# A minibinder for a Vibrionaceae GNAT family N-acetyltransferase

The target was a GNAT family N-acetyltransferase from Vibrionaceae.

Target sequence: MILSSKRLSRDSDFLEFAKHYQSISGNTSNIEQLKSRTCVRAFYDSKGQMCAGYTVNCDHPLVYVADLPQHMEKHPLQYATDNIVEGGGLWVEQELSDFERGFVFIHASWEAYRMKKRYFMAGARNPKVAERQKYIYPKILFEGPTEKFDYVCMLYCRREYILCQIGLFVLRYWITQPIKKWLSNLKTATT

Starting binder: MTREDLVLLMFEAHDTGSDADFERFVAAYRAASPEDRAWIREILGGFARPLFPNFPDLPLARELRREVFSDPAALARYERRR

Structure prediction before any mutation:
């Protein structure tokens, strides 16, 4: 089923988003930080319950870039922050189907692409999340401790790569995974 | 041409290592204001890992390095980071 989506603007919706995000990721975010983002989007199931969400930000200050250490050597992209869109605040409830997960990820990727920034960045504050994100975004801007966090990994890609990622999400969630489930069900029925 | 455009041309030339990207950066660098050239030289000379590990050994790349690192001490710091 296709989820309904909403760009959030009400304080109560931001509070609900923050609760879900914290529950799934362990990260905290207050509503003022969420309201400062270019776009906060939530997805709702057929019962009207918020079940997924993401943020896309190219308004300053950039959240993940601002958390990087102010030491001797900076990555060149830190001098070109007007050309960056940050993805973050991504969370998805466990009960979503592969189709529904694919819809959220494709929607987030497309929204980041439409910002028309030359670079996309994603940050992780958990090494396990970072290892999964490195599989998606192989270029590393920074990895290590910061003044605020014991661990941060900042990953990036060119805007053109976002289109490739949308294609891979379509293939994975809307074609390959359904075929694998169909073949698995066929195998179980014959054995 | 903004400072950010200039930095991105520099970074993309480094990232791809292509002659075409490097020539675009050099052309933009030479057309930039004295203030913007000084600014990007500071990034290259004072902070950077070698920005040109993938640059081809072209006359333009050698010329730019000499222009950027006119101070022997600055050039020595850059070469130690390579």

All structures and binding effects described here were predicted by computation rather than measured.

## Helix 1 and the target's Arg118 and Tyr119

The first candidate carried L8P in binder helix 1 and was predicted to impair binding severely. Leu8 had nestled against the target's Ala80, Asn83, Arg118 and Tyr119, whereas the proline variant could not be placed reliably. Proline lacks both leucine's reach and a backbone amide hydrogen, so it probably sacrificed packing and disturbed the helix.

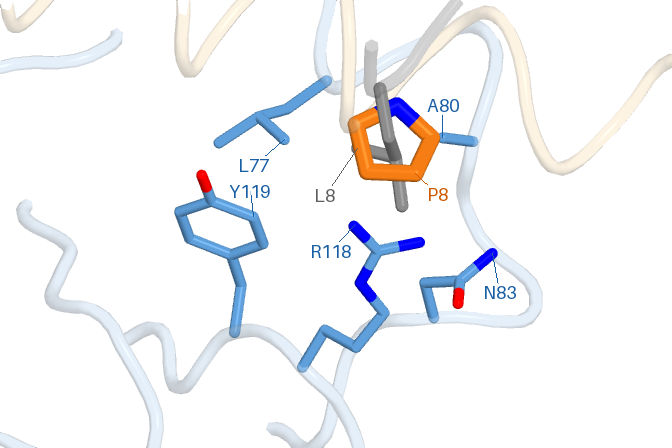
L8P laid onto the earlier pose, with the old side chain gray, the new one orange, and target residues including Ala80, Asn83 and Tyr119 blue. In every panel, a dashed line is a polar contact in that particular model; the description keeps to bonds found in a majority of the models.

E12L, one turn along the helix, was predicted to diminish binding greatly. Glu12 had formed a salt bridge with target Arg118 and a hydrogen bond with target Tyr119. Leucine's side chain can make neither, which may explain why no dependable complex emerged.

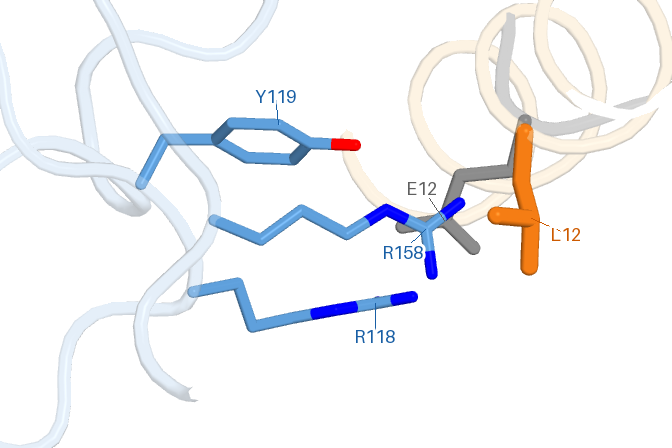
E12L superimposed on the earlier pose beside target Arg118, Tyr119 and Arg158.

With E12R, the binder was predicted to bind more weakly, and its placement was again uncertain. Arginine is polar, but it presumably brought a positive charge toward target Arg118, where glutamate had offered a complementary one. The starting design remained the running best.

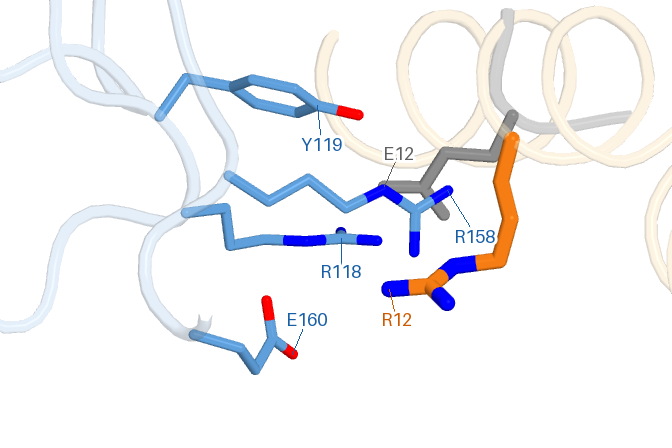
E12R laid onto the earlier pose near target Arg118, Tyr119, Arg158 and Glu160.

## Around the target's Tyr79 and Asp82

E4Q, near the start of helix 1, was predicted to improve binding. Glu4 had hydrogen-bonded to the target loop from Thr81 to Asn83, but held its negative charge close to Asp82. Gln4 kept most of those bonds, added one to the Asp82 side chain and touched target Tyr79. The neutral amide, able to donate hydrogen bonds, apparently turned a repulsive neighbour into a partner. Elsewhere, binder Arg81 gained a salt bridge with target Glu73. This candidate became the running best.

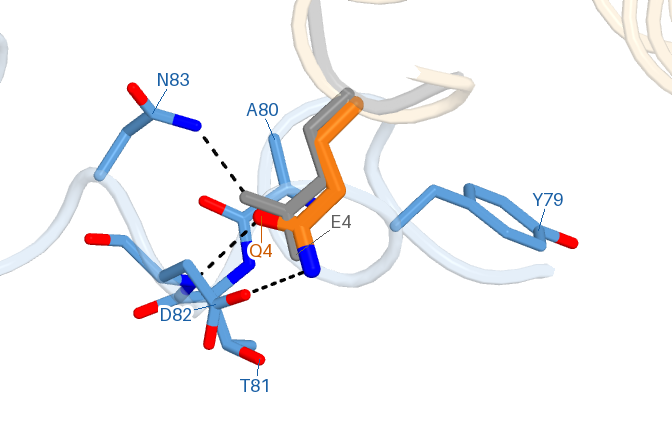
E4Q beside the target segment from Tyr79 to Asn83.

In helix 3, I43W was predicted to impair binding sharply. Ile43 had rested against target Tyr79, but no credible bound arrangement was found with tryptophan. The broad indole ring may have been too bulky for that space.

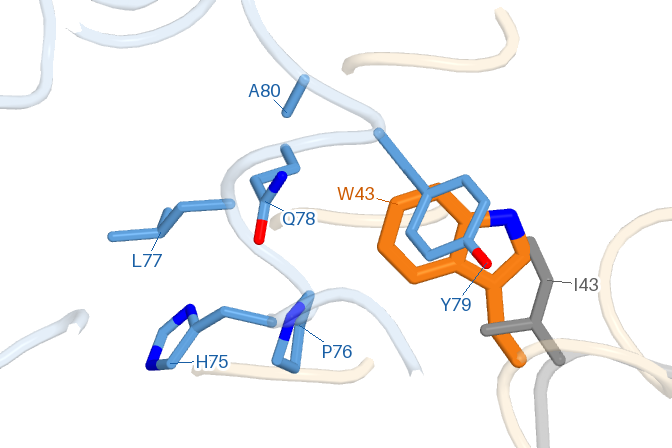
I43W overlaid on the earlier pose, with target His75 through Ala80.

## The interface rim, from the target's Lys139 to Glu73

The candidate bearing D15Y, toward the end of helix 1, was predicted to bind more weakly. Asp15 had made a salt bridge with target Lys139, while Tyr15 lay against target Lys139, Tyr156 and Arg158. The binder also shifted, and its Gln4 lost a hydrogen bond to target Asn83. The added packing seemingly did not repay the lost polar interactions.

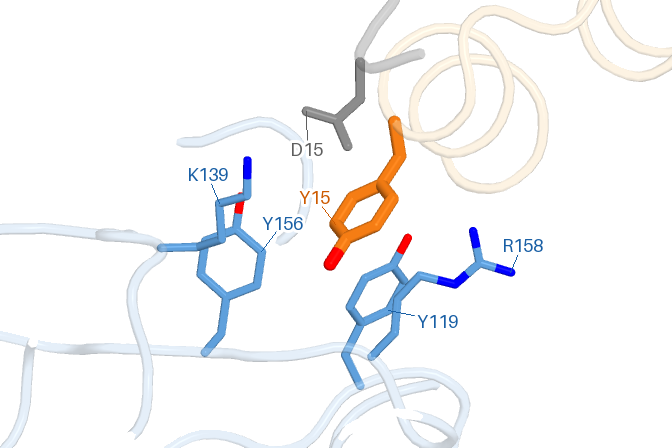
D15Y among target Tyr119, Lys139, Tyr156 and Arg158.

D15E, combined with E79R and R81Y in helix 5, was predicted to boost binding. Glu15 preserved the salt bridge to target Lys139 with a longer side chain. Binder position 79 had no persistent target contact before or after, and Tyr81 packed against target Glu73 in place of Arg81's salt bridge. No single mutation could be credited, and all three entered the running best.

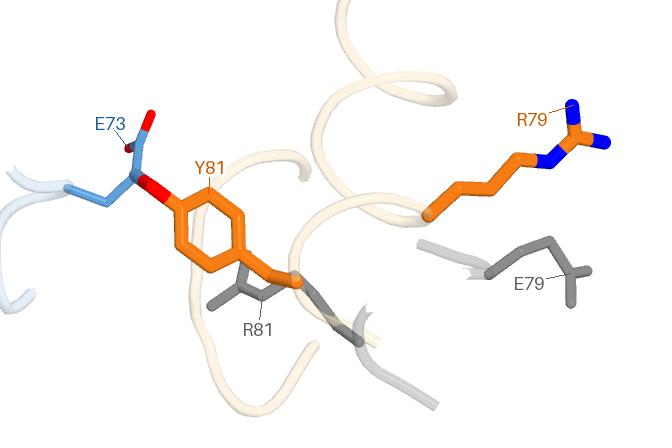
R81Y and E79R shown with target Glu73.

L51F, in a binder loop, was predicted to improve binding greatly. Neither leucine nor phenylalanine touched the target consistently, so direct contacts did not explain the gain. Binder Glu15 acquired a hydrogen bond to target Tyr156, perhaps because the larger ring subtly altered the binder's own packing. Phe51 was carried forward.

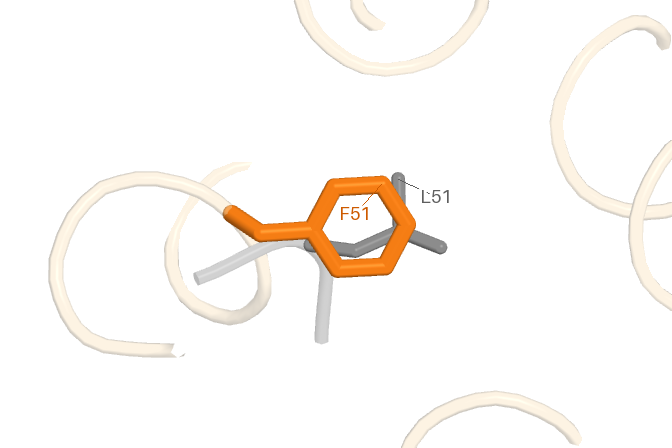
L51F, with no target residue near enough to be drawn.

## The central face of helix 1

Together, D5R, L8A and E12A were predicted to diminish binding markedly. Asp5 had only grazed target Arg118, while Leu8 had packed among target Ala80, Asn83, Arg118 and Tyr119. Glu12 in the running best still hydrogen-bonded to Tyr119, though it no longer showed the Arg118 salt bridge. The variant had no reliable placement. Trimming two interface residues to alanine was a plausible cause, but so was adding a positive charge near Arg118.

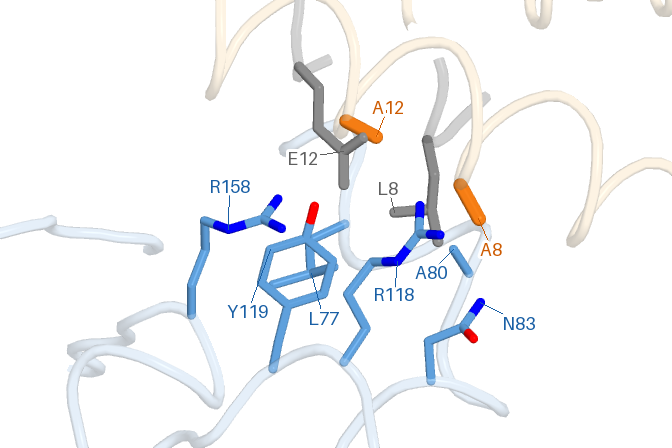
L8A and E12A with target residues including Ala80, Asn83, Arg118 and Tyr119.

A candidate combining E12V and E15F with F47I in helix 3 was predicted to bind far more weakly. The new side chains could not reproduce Glu12's bond to target Tyr119 or Glu15's links to target Lys139 and Tyr156, and the ring that had met target Pro76 was gone. Without a trustworthy model of the complex, and with three changes at once, the damage could not be apportioned.

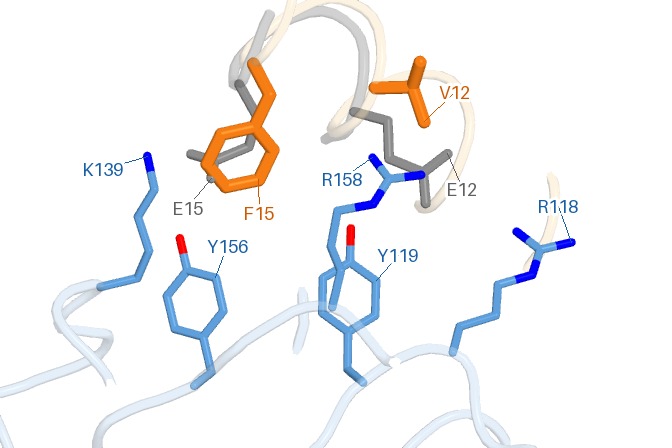
E15F and E12V laid onto the earlier pose near target Tyr119, Lys139 and Tyr156.

Q4S, F11M and E12Q were jointly predicted to impair binding substantially. Ser4 still hydrogen-bonded to target Asp82 and Asn83, but lacked glutamine's packing and its bonds to the target backbone. Phe11 had contacted target His75, Pro76, Leu77, Tyr119 and Tyr156, of which Met11 lost Pro76 and Tyr119. Gln12 bonded to target Arg118 and Arg158 instead of Tyr119, and binder Glu15 moved its salt bridge from Lys139 to Arg158. The rearranged polar contacts apparently could not make up for what was lost.

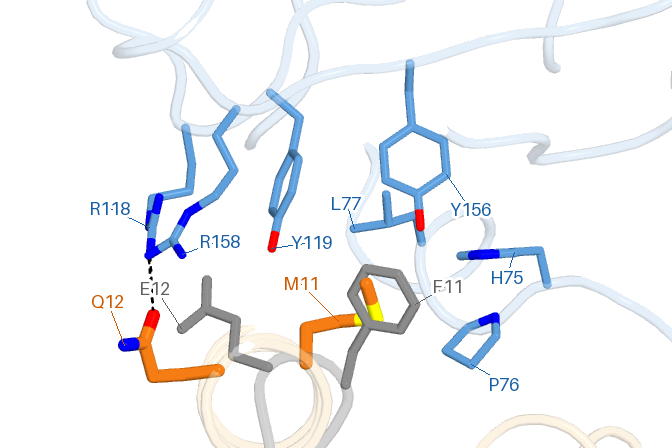
F11M and E12Q with target residues including Pro76, Arg118, Tyr119 and Arg158.

F11M with E12P and the helix 3 mutation G46K was predicted to diminish binding steeply. Met11 again missed target Pro76, and Pro12 merely brushed the target, giving up the Tyr119 hydrogen bond and possibly distorting the helix. Lys46 leaned on target Glu73, which glycine had scarcely reached, but binder Glu15 lost its links to target Lys139 and Tyr156.

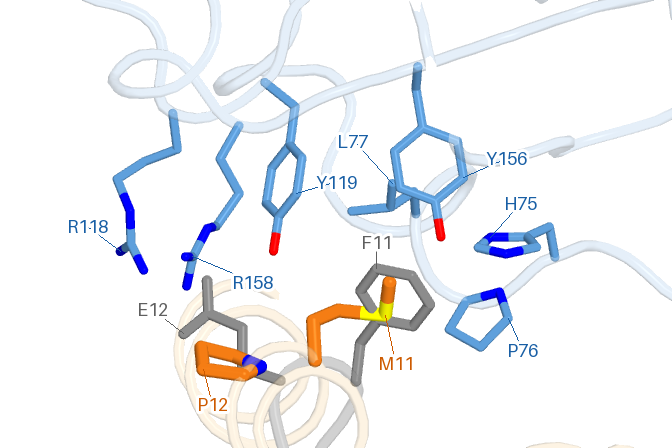
F11M and E12P near target His75, Pro76, Tyr119 and Tyr156.

With F11I alone, the binder was predicted to bind much more weakly. Ile11 retained target Pro76 and Leu77 but no longer reached His75, Tyr119 or Tyr156, and binder Glu12 lost its hydrogen bond to Tyr119. This single mutation suggested that phenylalanine's flat ring spanned an aromatic-lined site that a shorter, branched side chain could not fill.

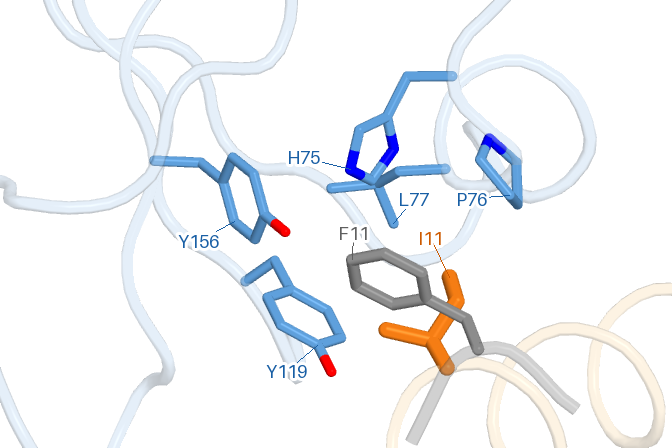
F11I among target His75, Pro76, Leu77, Tyr119 and Tyr156.

## Along the target segment from Met72 to Asn83

F47M, in helix 3, was predicted to impair binding heavily. Met47 kept phenylalanine's contact with target Pro76 and added one with Glu73. Binder Phe51 now touched Pro76 while binder Met10 ceased to, and Glu15 lost its bond to target Tyr156. The contacts at position 47 did not account for so large a loss, though the rigid ring may have helped organize its neighbours.

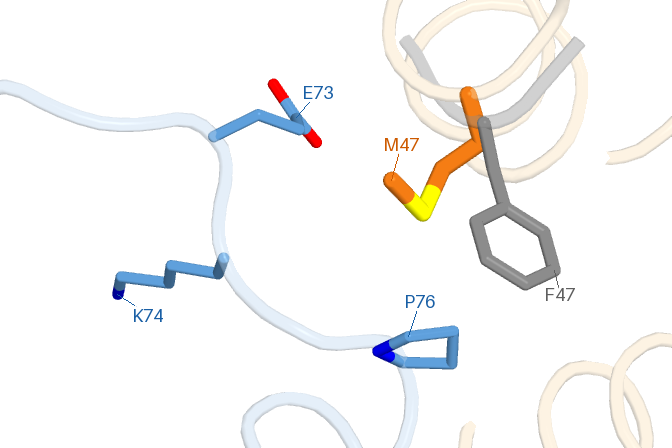
F47M beside target Glu73, Lys74 and Pro76.

The candidate carrying Q4E in helix 1 with R77S and Y81F in helix 5 was predicted to bind far more weakly. It could not be positioned with confidence. Glu4 restored the negative charge that had sat near target Asp82. Serine could not replace Arg77's salt bridge to target Glu73 and was probably too short for its hydrogen bond to target Tyr79. Phe81 lacked the hydroxyl of a tyrosine that had lain against target Met72 and Glu73. Only position 4 had been compared in isolation, and that comparison had favored glutamine.

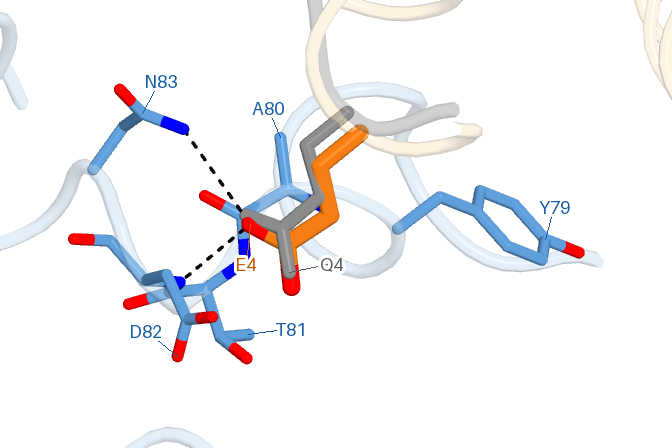
Q4E with target Tyr79, Ala80, Thr81, Asp82 and Asn83.

## The whole interface

The overall best design carried E4Q, D15E, L51F, E79R and R81Y, and was predicted to bind far more tightly than the starting binder, with a confidently modelled interface.

Final binder: MTRQDLVLLMFEAHETGSDADFERFVAAYRAASPEDRAWIREILGGFARPFFPNFPDLPLARELRREVFSDPAALARYRRYR

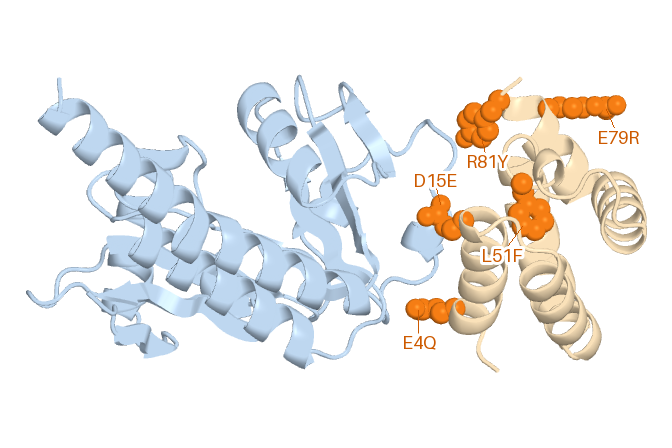
The final complex, with the target pale blue, the binder pale orange, and side chains that differ from the start as orange spheres.

The predictions favored a hydrophobic centre on helix 1, with Leu8 against target Ala80 and Tyr119, and the ring of Phe11 reaching from target His75, Pro76 and Leu77 to Tyr119 and Tyr156. Alongside it, binder Val7, Trp39 and Ile43 covered target Tyr79, while Met10 and Phe47 met target Pro76. Phenylalanine was also preferred to leucine at binder position 51, apparently for indirect reasons.

Around that centre, they favored matched polar groups: a neutral amide at binder position 4 beside target Asp82, glutamate at 12 for target Tyr119, and an acidic side chain at 15 for target Lys139. Binder Arg77 and Tyr81 engaged target Glu73, although their separate contributions were untested. The predictions argued against proline within helix 1, negative charge at 4, leucine or arginine at 12, aromatic replacements at 15, tryptophan at 43, and giving up the rings at 11 and 47.